The target was a bacterial cytochrome c biogenesis protein, or possibly one domain of it, and the binder was a nanobody (VHH). The site combined helical residues (Glu15, Tyr16, Arg19, Lys90, Arg91, Val92) with loop residues (Phe58 and His93 to Glu96). All structures and outcomes here came from computation, and none was checked in the lab.

Target sequence: MDFKFFKVEIFIPEEYVERLRESLNNIGALTIGGNYDNCMAVSKVTGYWRPLKGANPFNGEEGKLSKAEECKVEFSCKNEILKEVVAVIKRVHPYEVPVINVVPNFIE

Starting nanobody: QVQLVESGGGLVQTGDSLRLSCAASGRTSSLLTMGWFRQAPGKERELVAAIDVVASRTYYADFAKGRFTISRDNAKNMLYLRMSSLKPEDTAVYYCAAADRVLHKLGPEEFDYWGQGTQVTVSS

Structure prediction before any mutation:
């Protein structure tokens, strides 16, 4: 079964949210119904991570549990643009291995 | 596309200071990482300093820490490198470089755009 719509969730430091919004909107990823653009939701979250040996962390130290405030960015996009969406996220994201969740939706 | 033009190089003496400038033109709004590299005769090009355009986060090679400062003027599309306490070992061609993404590795192969370079010579 092929899905037409996807929910995208990204965890990103707050200072990158506006550039992410601009970049995603520029490729048409944040348009709903053709009449509203820049449509995404942002919530504050507490992130936990521990860089392991060989990591090149944006934040934190190898072997130490890190905890920091981040933003969860959520929006819907169509299947056709999903590859470009992921590429844009990776270009703007400061993490070497960003968390990008892509979840199928039955409706937009 | 993007063009990068360096200026401000020259001949100086040990202990002097010098400020390099890099003017960016073209589609500069796409640039998310900018930096300075240098190349001495017979050596490979090496990173001096870089800046993440989005968060203004800076990175310095060990030899540059405490002596060099990278900075940007967004309104003028200018990148700067202020170099102080210069040593003969700093003699090199200095290059401005940029990429259209936030870089996690700062090797020269990661940068998309390069200037022509400006010579800095530090005499004893």
């Amino acid at each position: 079964m092929d899905f037409k719509f996807f929910k995208v969730e990204i965890f990103i430091p707050e200072e990158y949210v506006e550039r992410l919004r601009e970049s995603l909107n520029n490729i048409g990823a944040l348009t709903i119904g053709g009449n509203y653009d820049n449509c995404m939701a942002v919530s504050k979250v507490t992130g936990y991570w521990r860089p392991l040996k060989g990591a090149n962390p944006f934040n934190g130290e190898e072997g130490k549990l890190s905890k920091a405030e981040e933003c969860k960015v959520e929006f819907s996009c169509k299947n056709e643009i999903l590859k470009e969406v992921v590429a844009v996220i990776k270009r703007v994201h400061p993490y070497e291995v960003p968390v990008i969740n892509v979840v199928p939706n039955f409706i937009e | 596309q993007v063009q990068l033009v360096e200026s401000g190089g020259g001949l100086v003496q040990t202990g002097d200071s010098l400020r390099l400038s890099c003017a960016a033109s073209g589609r500069t709004s796409s640039l998310l990482t900018m930096g300075w590299f240098r190349q001495a005769p017979g050596k490979e090009r090496e990173l001096v300093a870089a800046i993440d355009v989005v968060a203004s986060r800076t990175y310095y090679a060990d030899f540059a820490k405490g002596r060099f400062t990278i900075s940007r003027d967004n309104a003028k599309n200018m990148l700067y490198l202020r170099m102080s306490s210069l040593k003969p070992e700093d003699t090199a061609v200095y290059y401005c470089a940029a990429a259209d993404r936030v870089l996690h590795k700062l090797g020269p192969e990661e940068f998309d755009y390069w200037g022509q370079g400006t010579q800095v010579t530090v005499s004893s």

Numbering runs sequentially along each chain rather than following an antibody scheme. Initially, the nanobody's CDR1 touched the target's Arg19 and Val92, CDR2 covered Tyr16, Arg19 and Phe58, and CDR3 followed the stretch from Arg91 to Glu96. Every replacement was made in the nanobody, and each variant was compared with its parent, the best design up to that point.

Arg57Ile in CDR2 with Asp100Trp in CDR3 underperformed the starting design by a wide margin in silico. Arg57 had rested against the target's Phe58, and Asp100 had formed a salt bridge with its Arg91. Both charged side chains became hydrophobic at once and no reliable pose emerged, so neither replacement could be blamed individually.

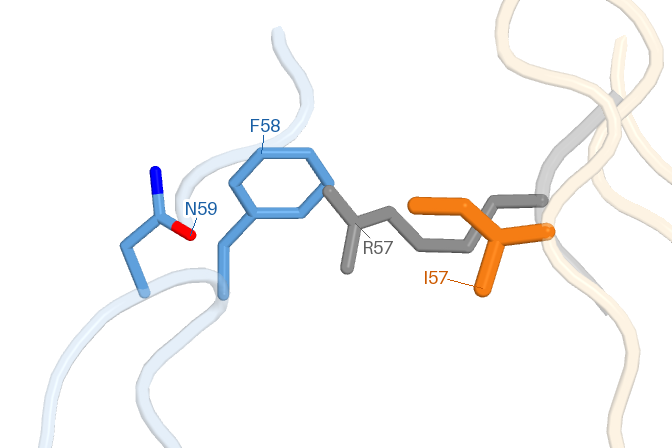
Arg57Ile near the target's Phe58 and Asn59, with the old side chain in gray, the new one in orange and target residues in blue. In every panel, a dashed line is a polar contact in that particular model; only those that persist from model to model count as bonds in the text.

With Ala55Ser in CDR2 and His104Lys in CDR3, predicted affinity rose. Serine kept alanine's contact with the target's Tyr16. Lysine still lay along the target's Pro94, Tyr95 and Glu96, but hydrogen-bonded to the backbone of Lys90 and His93, where histidine had used His93, Pro94 and Tyr95. A flexible amine plausibly suits the carbonyls at a helix end, although the two replacements were not separated. Elsewhere, the nanobody's Leu31 backbone gained a hydrogen bond to Arg19, and its Arg57 gained one to the Phe58 backbone. This variant became the parent.

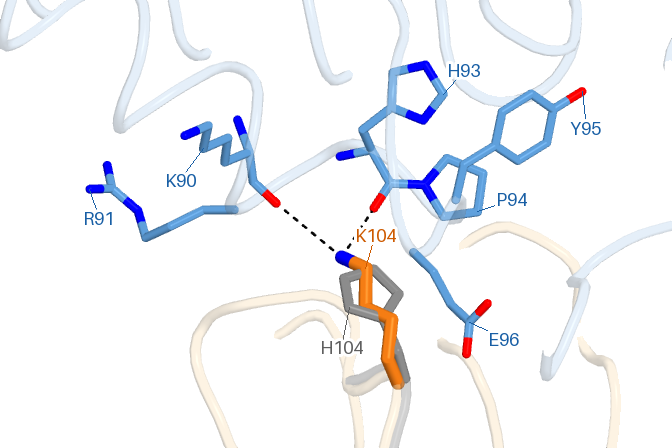
His104Lys beside the target's Lys90, Arg91 and His93 to Glu96.

Pairing Leu32Glu in CDR1 with Asp100Lys in CDR3 made predicted affinity fall sharply. Leu32 had nestled against the target's Arg19 and Val92, while Asp100 only grazed Arg91 in this parent. The variant could not be placed with confidence. A carboxylate beside valine and a positive charge near arginine were both plausible liabilities.

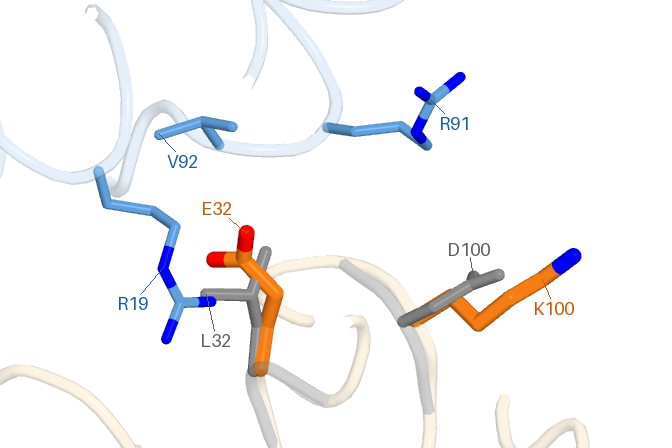
Leu32Glu and Asp100Lys laid onto the parent's pose, near the target's Arg19, Arg91 and Val92.

Asp52Glu in CDR2 left predicted affinity essentially unchanged. The longer acid hydrogen-bonded to the target's Tyr16 just as aspartate had, suggesting room for the extra methylene, while the nanobody's Lys104 lost its bond to the Lys90 backbone. The parent was retained.

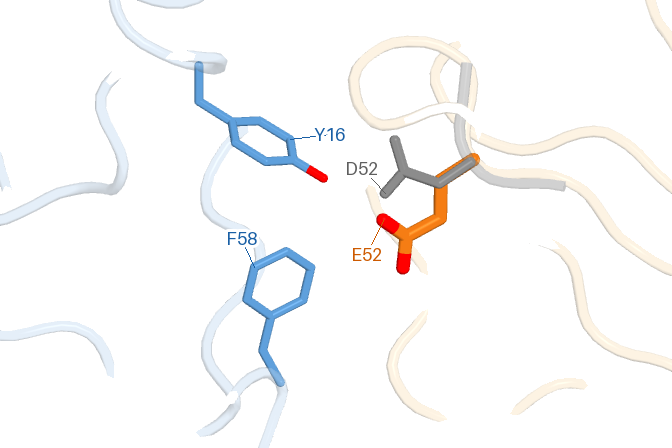
Asp52Glu with the target's Tyr16 and Phe58.

A variant carrying Val54Met in CDR2 and Val102His in CDR3 badly underperformed in silico. Val54 had sat against the target's Tyr16 and Arg19. Val102 had made a backbone-to-backbone hydrogen bond with Arg91 while touching Val92 and Pro94. Larger side chains may have crowded either patch, but without a trustworthy pose the cause stayed open.

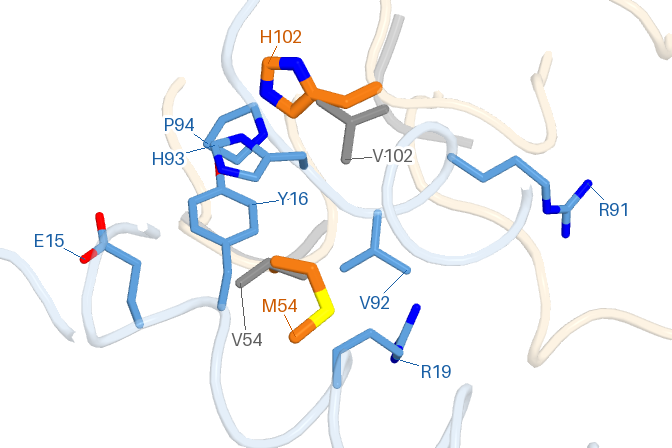
Val102His and Val54Met, with the target's Glu15, Tyr16, Arg19 and Arg91 to Pro94.

Predicted affinity dropped steeply with Ser55Asp in CDR2 plus Arg101Lys in CDR3. Ser55 had contacted the target's Tyr16, and Arg101 had lain against its Arg91. Aspartate brought negative charge toward the target's Glu15, and lysine lacked the flat guanidinium group that lets arginines stack. Either might have mattered, as modelling gave no dependable complex to inspect.

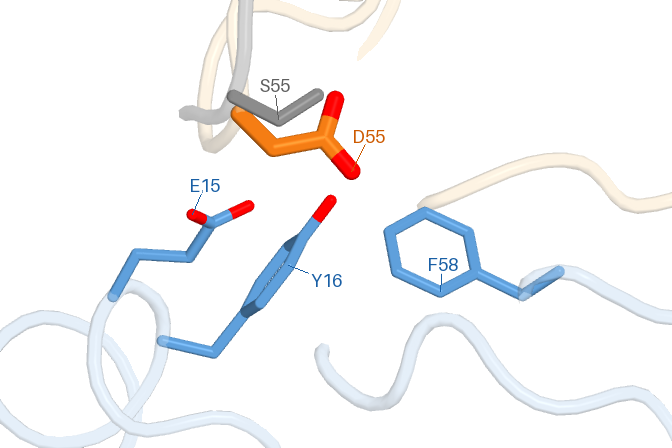
Ser55Asp laid onto the parent's pose, near the target's Glu15, Tyr16 and Phe58.

Val102Tyr, made alone, greatly underperformed the parent in silico. Valine had fitted against the target's Val92 and Pro94 with its backbone bonded to Arg91, whereas the tyrosine variant found no convincing binding pose. One replacement was enough here, which suggested that a large ring was hard to accommodate where the two backbones met.

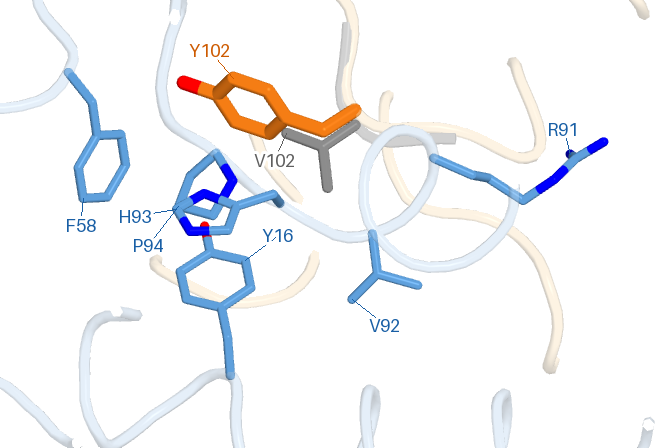
Val102Tyr among the target's Tyr16, Phe58 and Arg91 to Pro94.

Arg57Met in CDR2 lowered predicted affinity. Arginine had leaned on the target's Phe58 and hydrogen-bonded to both that residue's backbone and Asn59. Methionine held no lasting contact with the target, so a long, flexible chain was apparently insufficient without the guanidinium group.

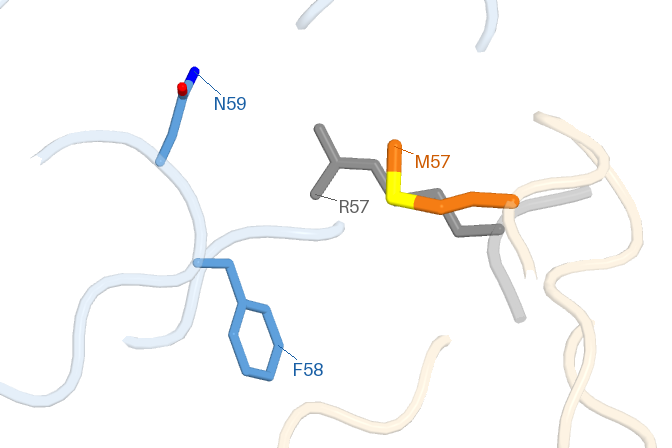
Arg57Met beside the target's Phe58 and Asn59.

Val54Ile in CDR2 together with Leu103Ala in CDR3 outperformed the parent in silico. Isoleucine preserved valine's contacts with the target's Tyr16 and Arg19 and also reached Glu15, while neither residue at nanobody position 103 touched the target consistently. The nanobody's Ser29 backbone gained a hydrogen bond to Arg19, and its Val102 shifted contact from Val92 to His93. Fuller packing at position 54 was a reasonable explanation, though an indirect effect of Ala103 could not be excluded. Both replacements were carried forward.

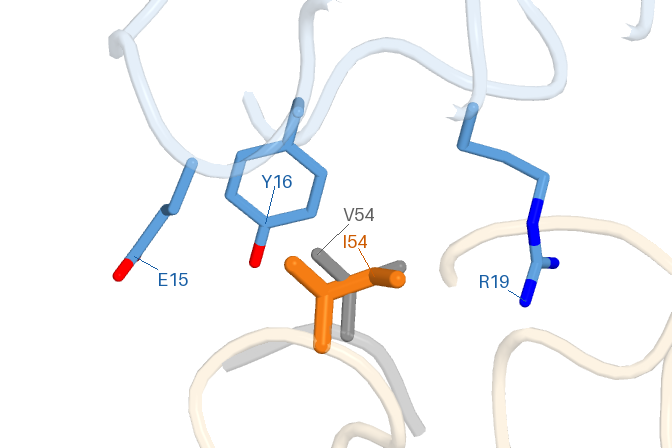
Val54Ile against the target's Glu15, Tyr16 and Arg19.

Predicted affinity fell with Arg101Phe in CDR3. Phenylalanine lay against the target's Arg91 as arginine had, and the nanobody's Asp100 regained its salt bridge to that residue, but Val102 lost touch with His93. A ring beside arginine can be favorable, so these mixed changes did not clearly explain the decline.

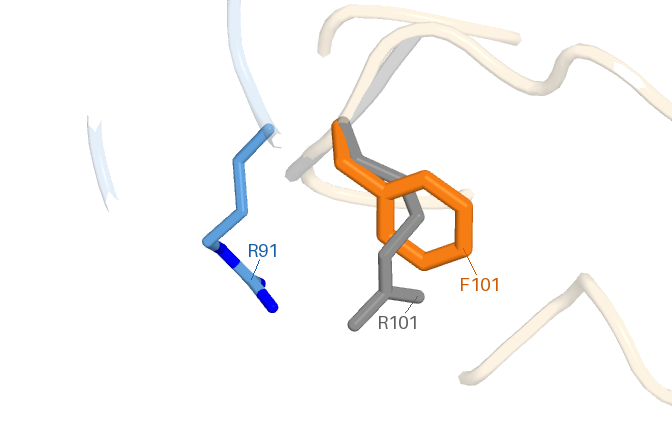
Arg101Phe next to the target's Arg91.

Tyr59Arg in CDR2 raised predicted affinity, giving a new parent. Tyrosine had only brushed the target's Phe58, and arginine made no persistent contact. The nanobody's Ser55 came back against Tyr16, while its Asp52 lost the hydrogen bond to Tyr16 and its Arg57 lost those to the target's Phe58 backbone and Asn59. The contacts did not account for the gain.

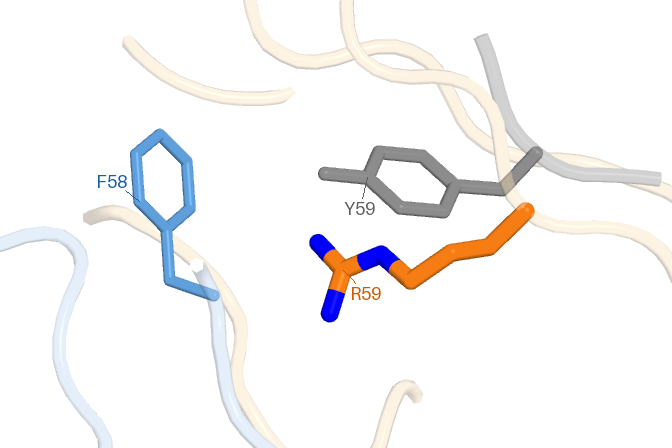
Tyr59Arg near the target's Phe58.

Leu32Tyr in CDR1 underperformed in silico. Tyrosine kept leucine's contacts with the target's Arg19 and Val92 and added a hydrogen bond to Ser23, and the nanobody's Val102 touched Val92 again. However, the backbone of its Ser30 stopped bonding to Arg19. The larger ring may have disturbed how CDR1 sat around that arginine.

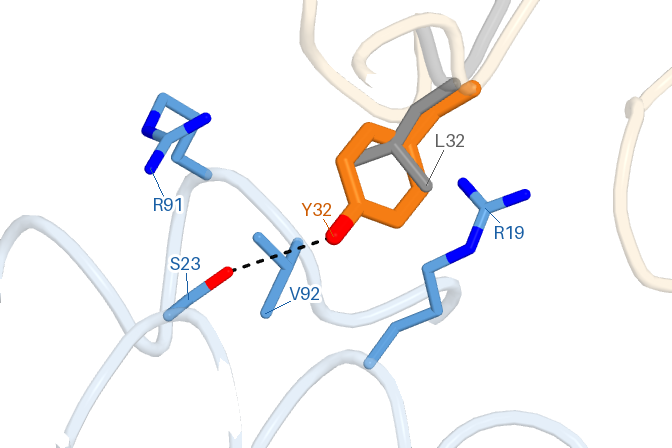
Leu32Tyr with the target's Arg19, Ser23, Arg91 and Val92.

Two CDR3 replacements, Val102Phe and Lys104Met, produced a large fall in predicted affinity. Phenylalanine retained the backbone bond with the target's Arg91 and the Pro94 contact, but traded His93 for Tyr16 and Phe58. Methionine still touched Tyr95 and Glu96, yet left Pro94 and, lacking an amine, lost the hydrogen bonds to the Lys90 and His93 backbone. The nanobody's Arg57 recovered its bonds to the target's Phe58 backbone and Asn59, evidently without compensating. Either the added bulk or the missing amine could have been responsible.

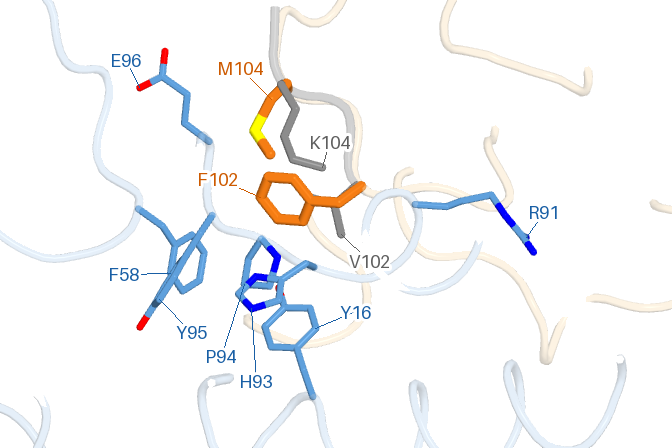
Val102Phe and Lys104Met, with the target's Tyr16, Phe58, Arg91 and His93 to Glu96.

Ser30Gln in CDR1 combined with Ile54Arg in CDR2 heavily underperformed in silico. Glutamine kept the backbone hydrogen bond to the target's Arg19 and also rested against it. Arg54 touched Glu15 and Tyr16 but gave up isoleucine's contact with Arg19. The nanobody's Leu31 lost its backbone bond to Arg19 as well, and its Arg101 came close to the like-charged Arg91. The arrangement around Arg19 appeared to have been unsettled.

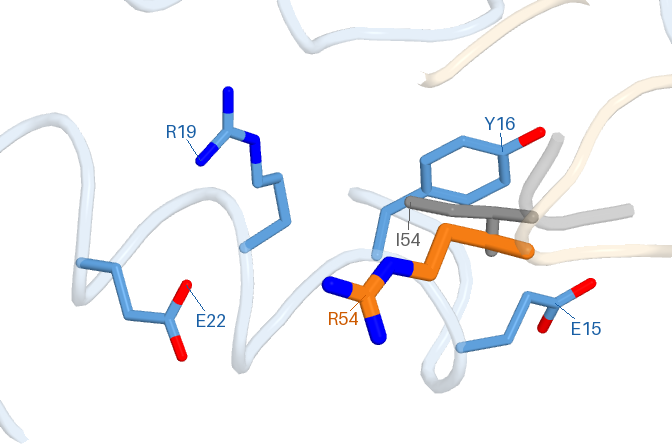
Ile54Arg near the target's Glu15, Tyr16, Arg19 and Glu22.

Predicted affinity declined with Arg57Ser in CDR2. The short serine no longer held contact with the target's Phe58, and the nanobody's Ser55 slipped off Tyr16, although its Asp52 regained a hydrogen bond there. In this parent Arg57 had lacked hydrogen bonds to the target, so its value probably lay partly in covering Phe58, perhaps through a cation–π interaction.

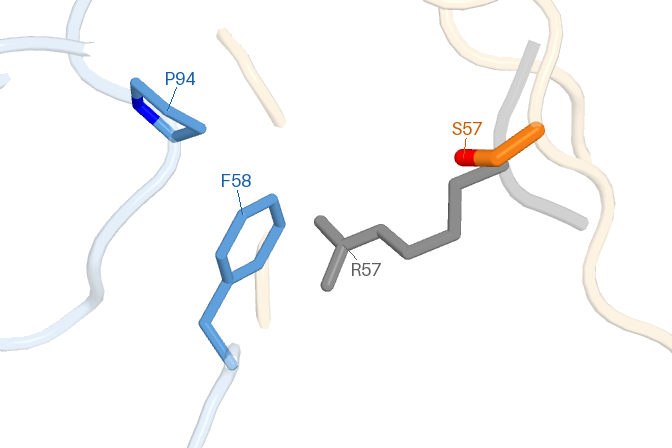
Arg57Ser with the target's Phe58 and Pro94.

Ser30Asn with Ile54Arg sent predicted affinity far below the parent's. Asparagine maintained the backbone bond to the target's Arg19 and added packing against it. Arg54 kept only Tyr16 of isoleucine's partners and put its positive charge near Arg19, while the nanobody's Leu31 again lost its backbone bond. Arg54 was common to both position 30 pairings and was the likelier culprit, though it was never tried alone.

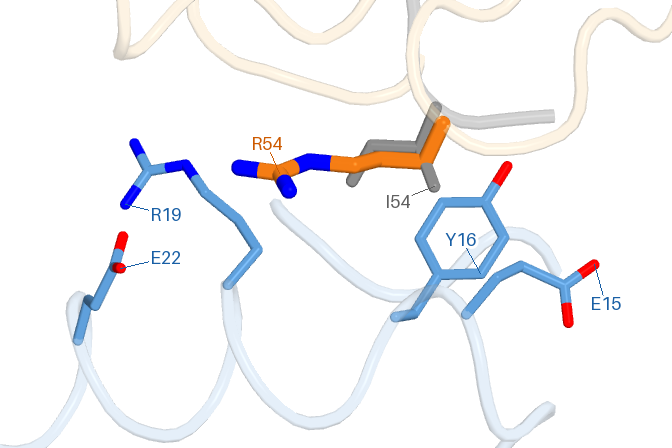
Ile54Arg, from the variant with Ser30Asn, beside the target's Glu15, Tyr16, Arg19 and Glu22.

Ser30Gly in CDR1 performed about level with the parent in silico and was not kept. Serine's backbone had hydrogen-bonded to the target's Arg19, whereas glycine made only marginal contact. Neither that bond nor the serine side chain seemed essential, perhaps because neighboring backbone groups still held the arginine.

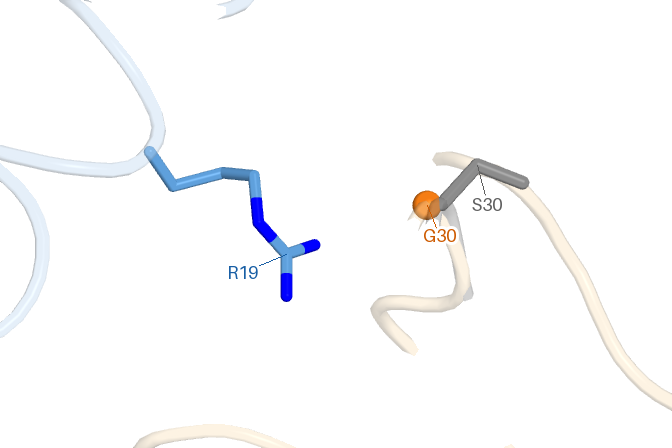
Ser30Gly beside the target's Arg19.

Leu31Val in CDR1 alongside Ile54Trp in CDR2 cut predicted affinity severely. Leu31 had bonded to the target's Arg19 through its backbone, and Ile54 had fitted against Glu15, Tyr16 and Arg19. No credible pose was obtained. Tryptophan may have been too large for that space, or the branched valine may have reshaped CDR1.

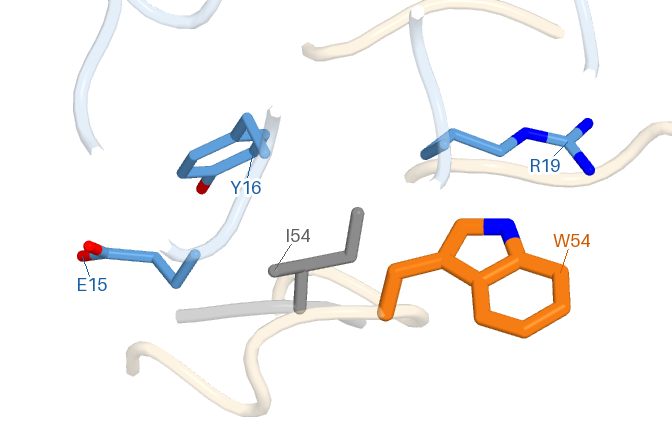
Ile54Trp against the target's Glu15, Tyr16 and Arg19.

The best design overall was the Tyr59Arg variant, which also carried Val54Ile, Ala55Ser, Leu103Ala and His104Lys. It far outperformed the starting nanobody in silico, and its interface was predicted with confidence.

Final sequence: QVQLVESGGGLVQTGDSLRLSCAASGRTSSLLTMGWFRQAPGKERELVAAIDVISSRTRYADFAKGRFTISRDNAKNMLYLRMSSLKPEDTAVYYCAAADRVAKKLGPEEFDYWGQGTQVTVSS

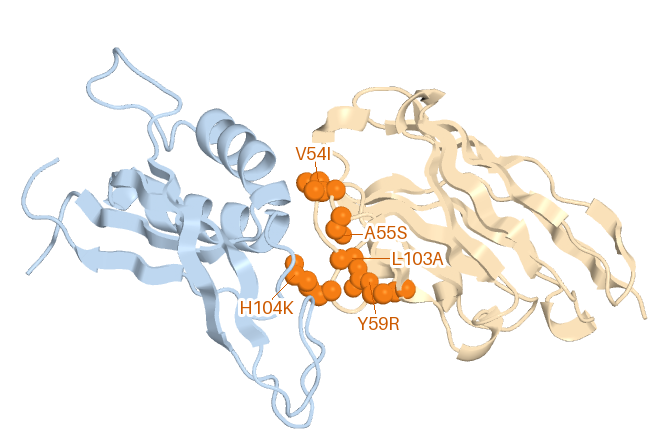
The whole final complex, with the target in pale blue, the nanobody in pale orange and side chains that differ from the start as orange spheres.

Against the target's Glu15, Tyr16 and Arg19, the predictions favored compact hydrophobic side chains and backbone hydrogen bonds. The backbone of nanobody residues 29 to 31 held Arg19, Leu32 bridged Arg19 and Val92, and Ile54 fitted against the helix, with a small Ser55 beside Tyr16. The target's Phe58 was best served by arginine at nanobody position 57. Nanobody positions 30 and 52 tolerated glycine and glutamate respectively, while Arg59 and Ala103 accompanied gains without steady contacts of their own.

Along the target's Lys90 to Glu96, the predictions favored Asp100 and Arg101 beside Arg91, a small valine at position 102 where the backbones paired, and lysine at 104 to donate hydrogen bonds to backbone carbonyls. They argued against rings at nanobody positions 32, 101 and 102, and against giving up Arg57. Large or positively charged residues at 54 also looked best avoided, although that evidence came only from paired replacements. An added contact or hydrogen bond did not by itself mean higher predicted affinity.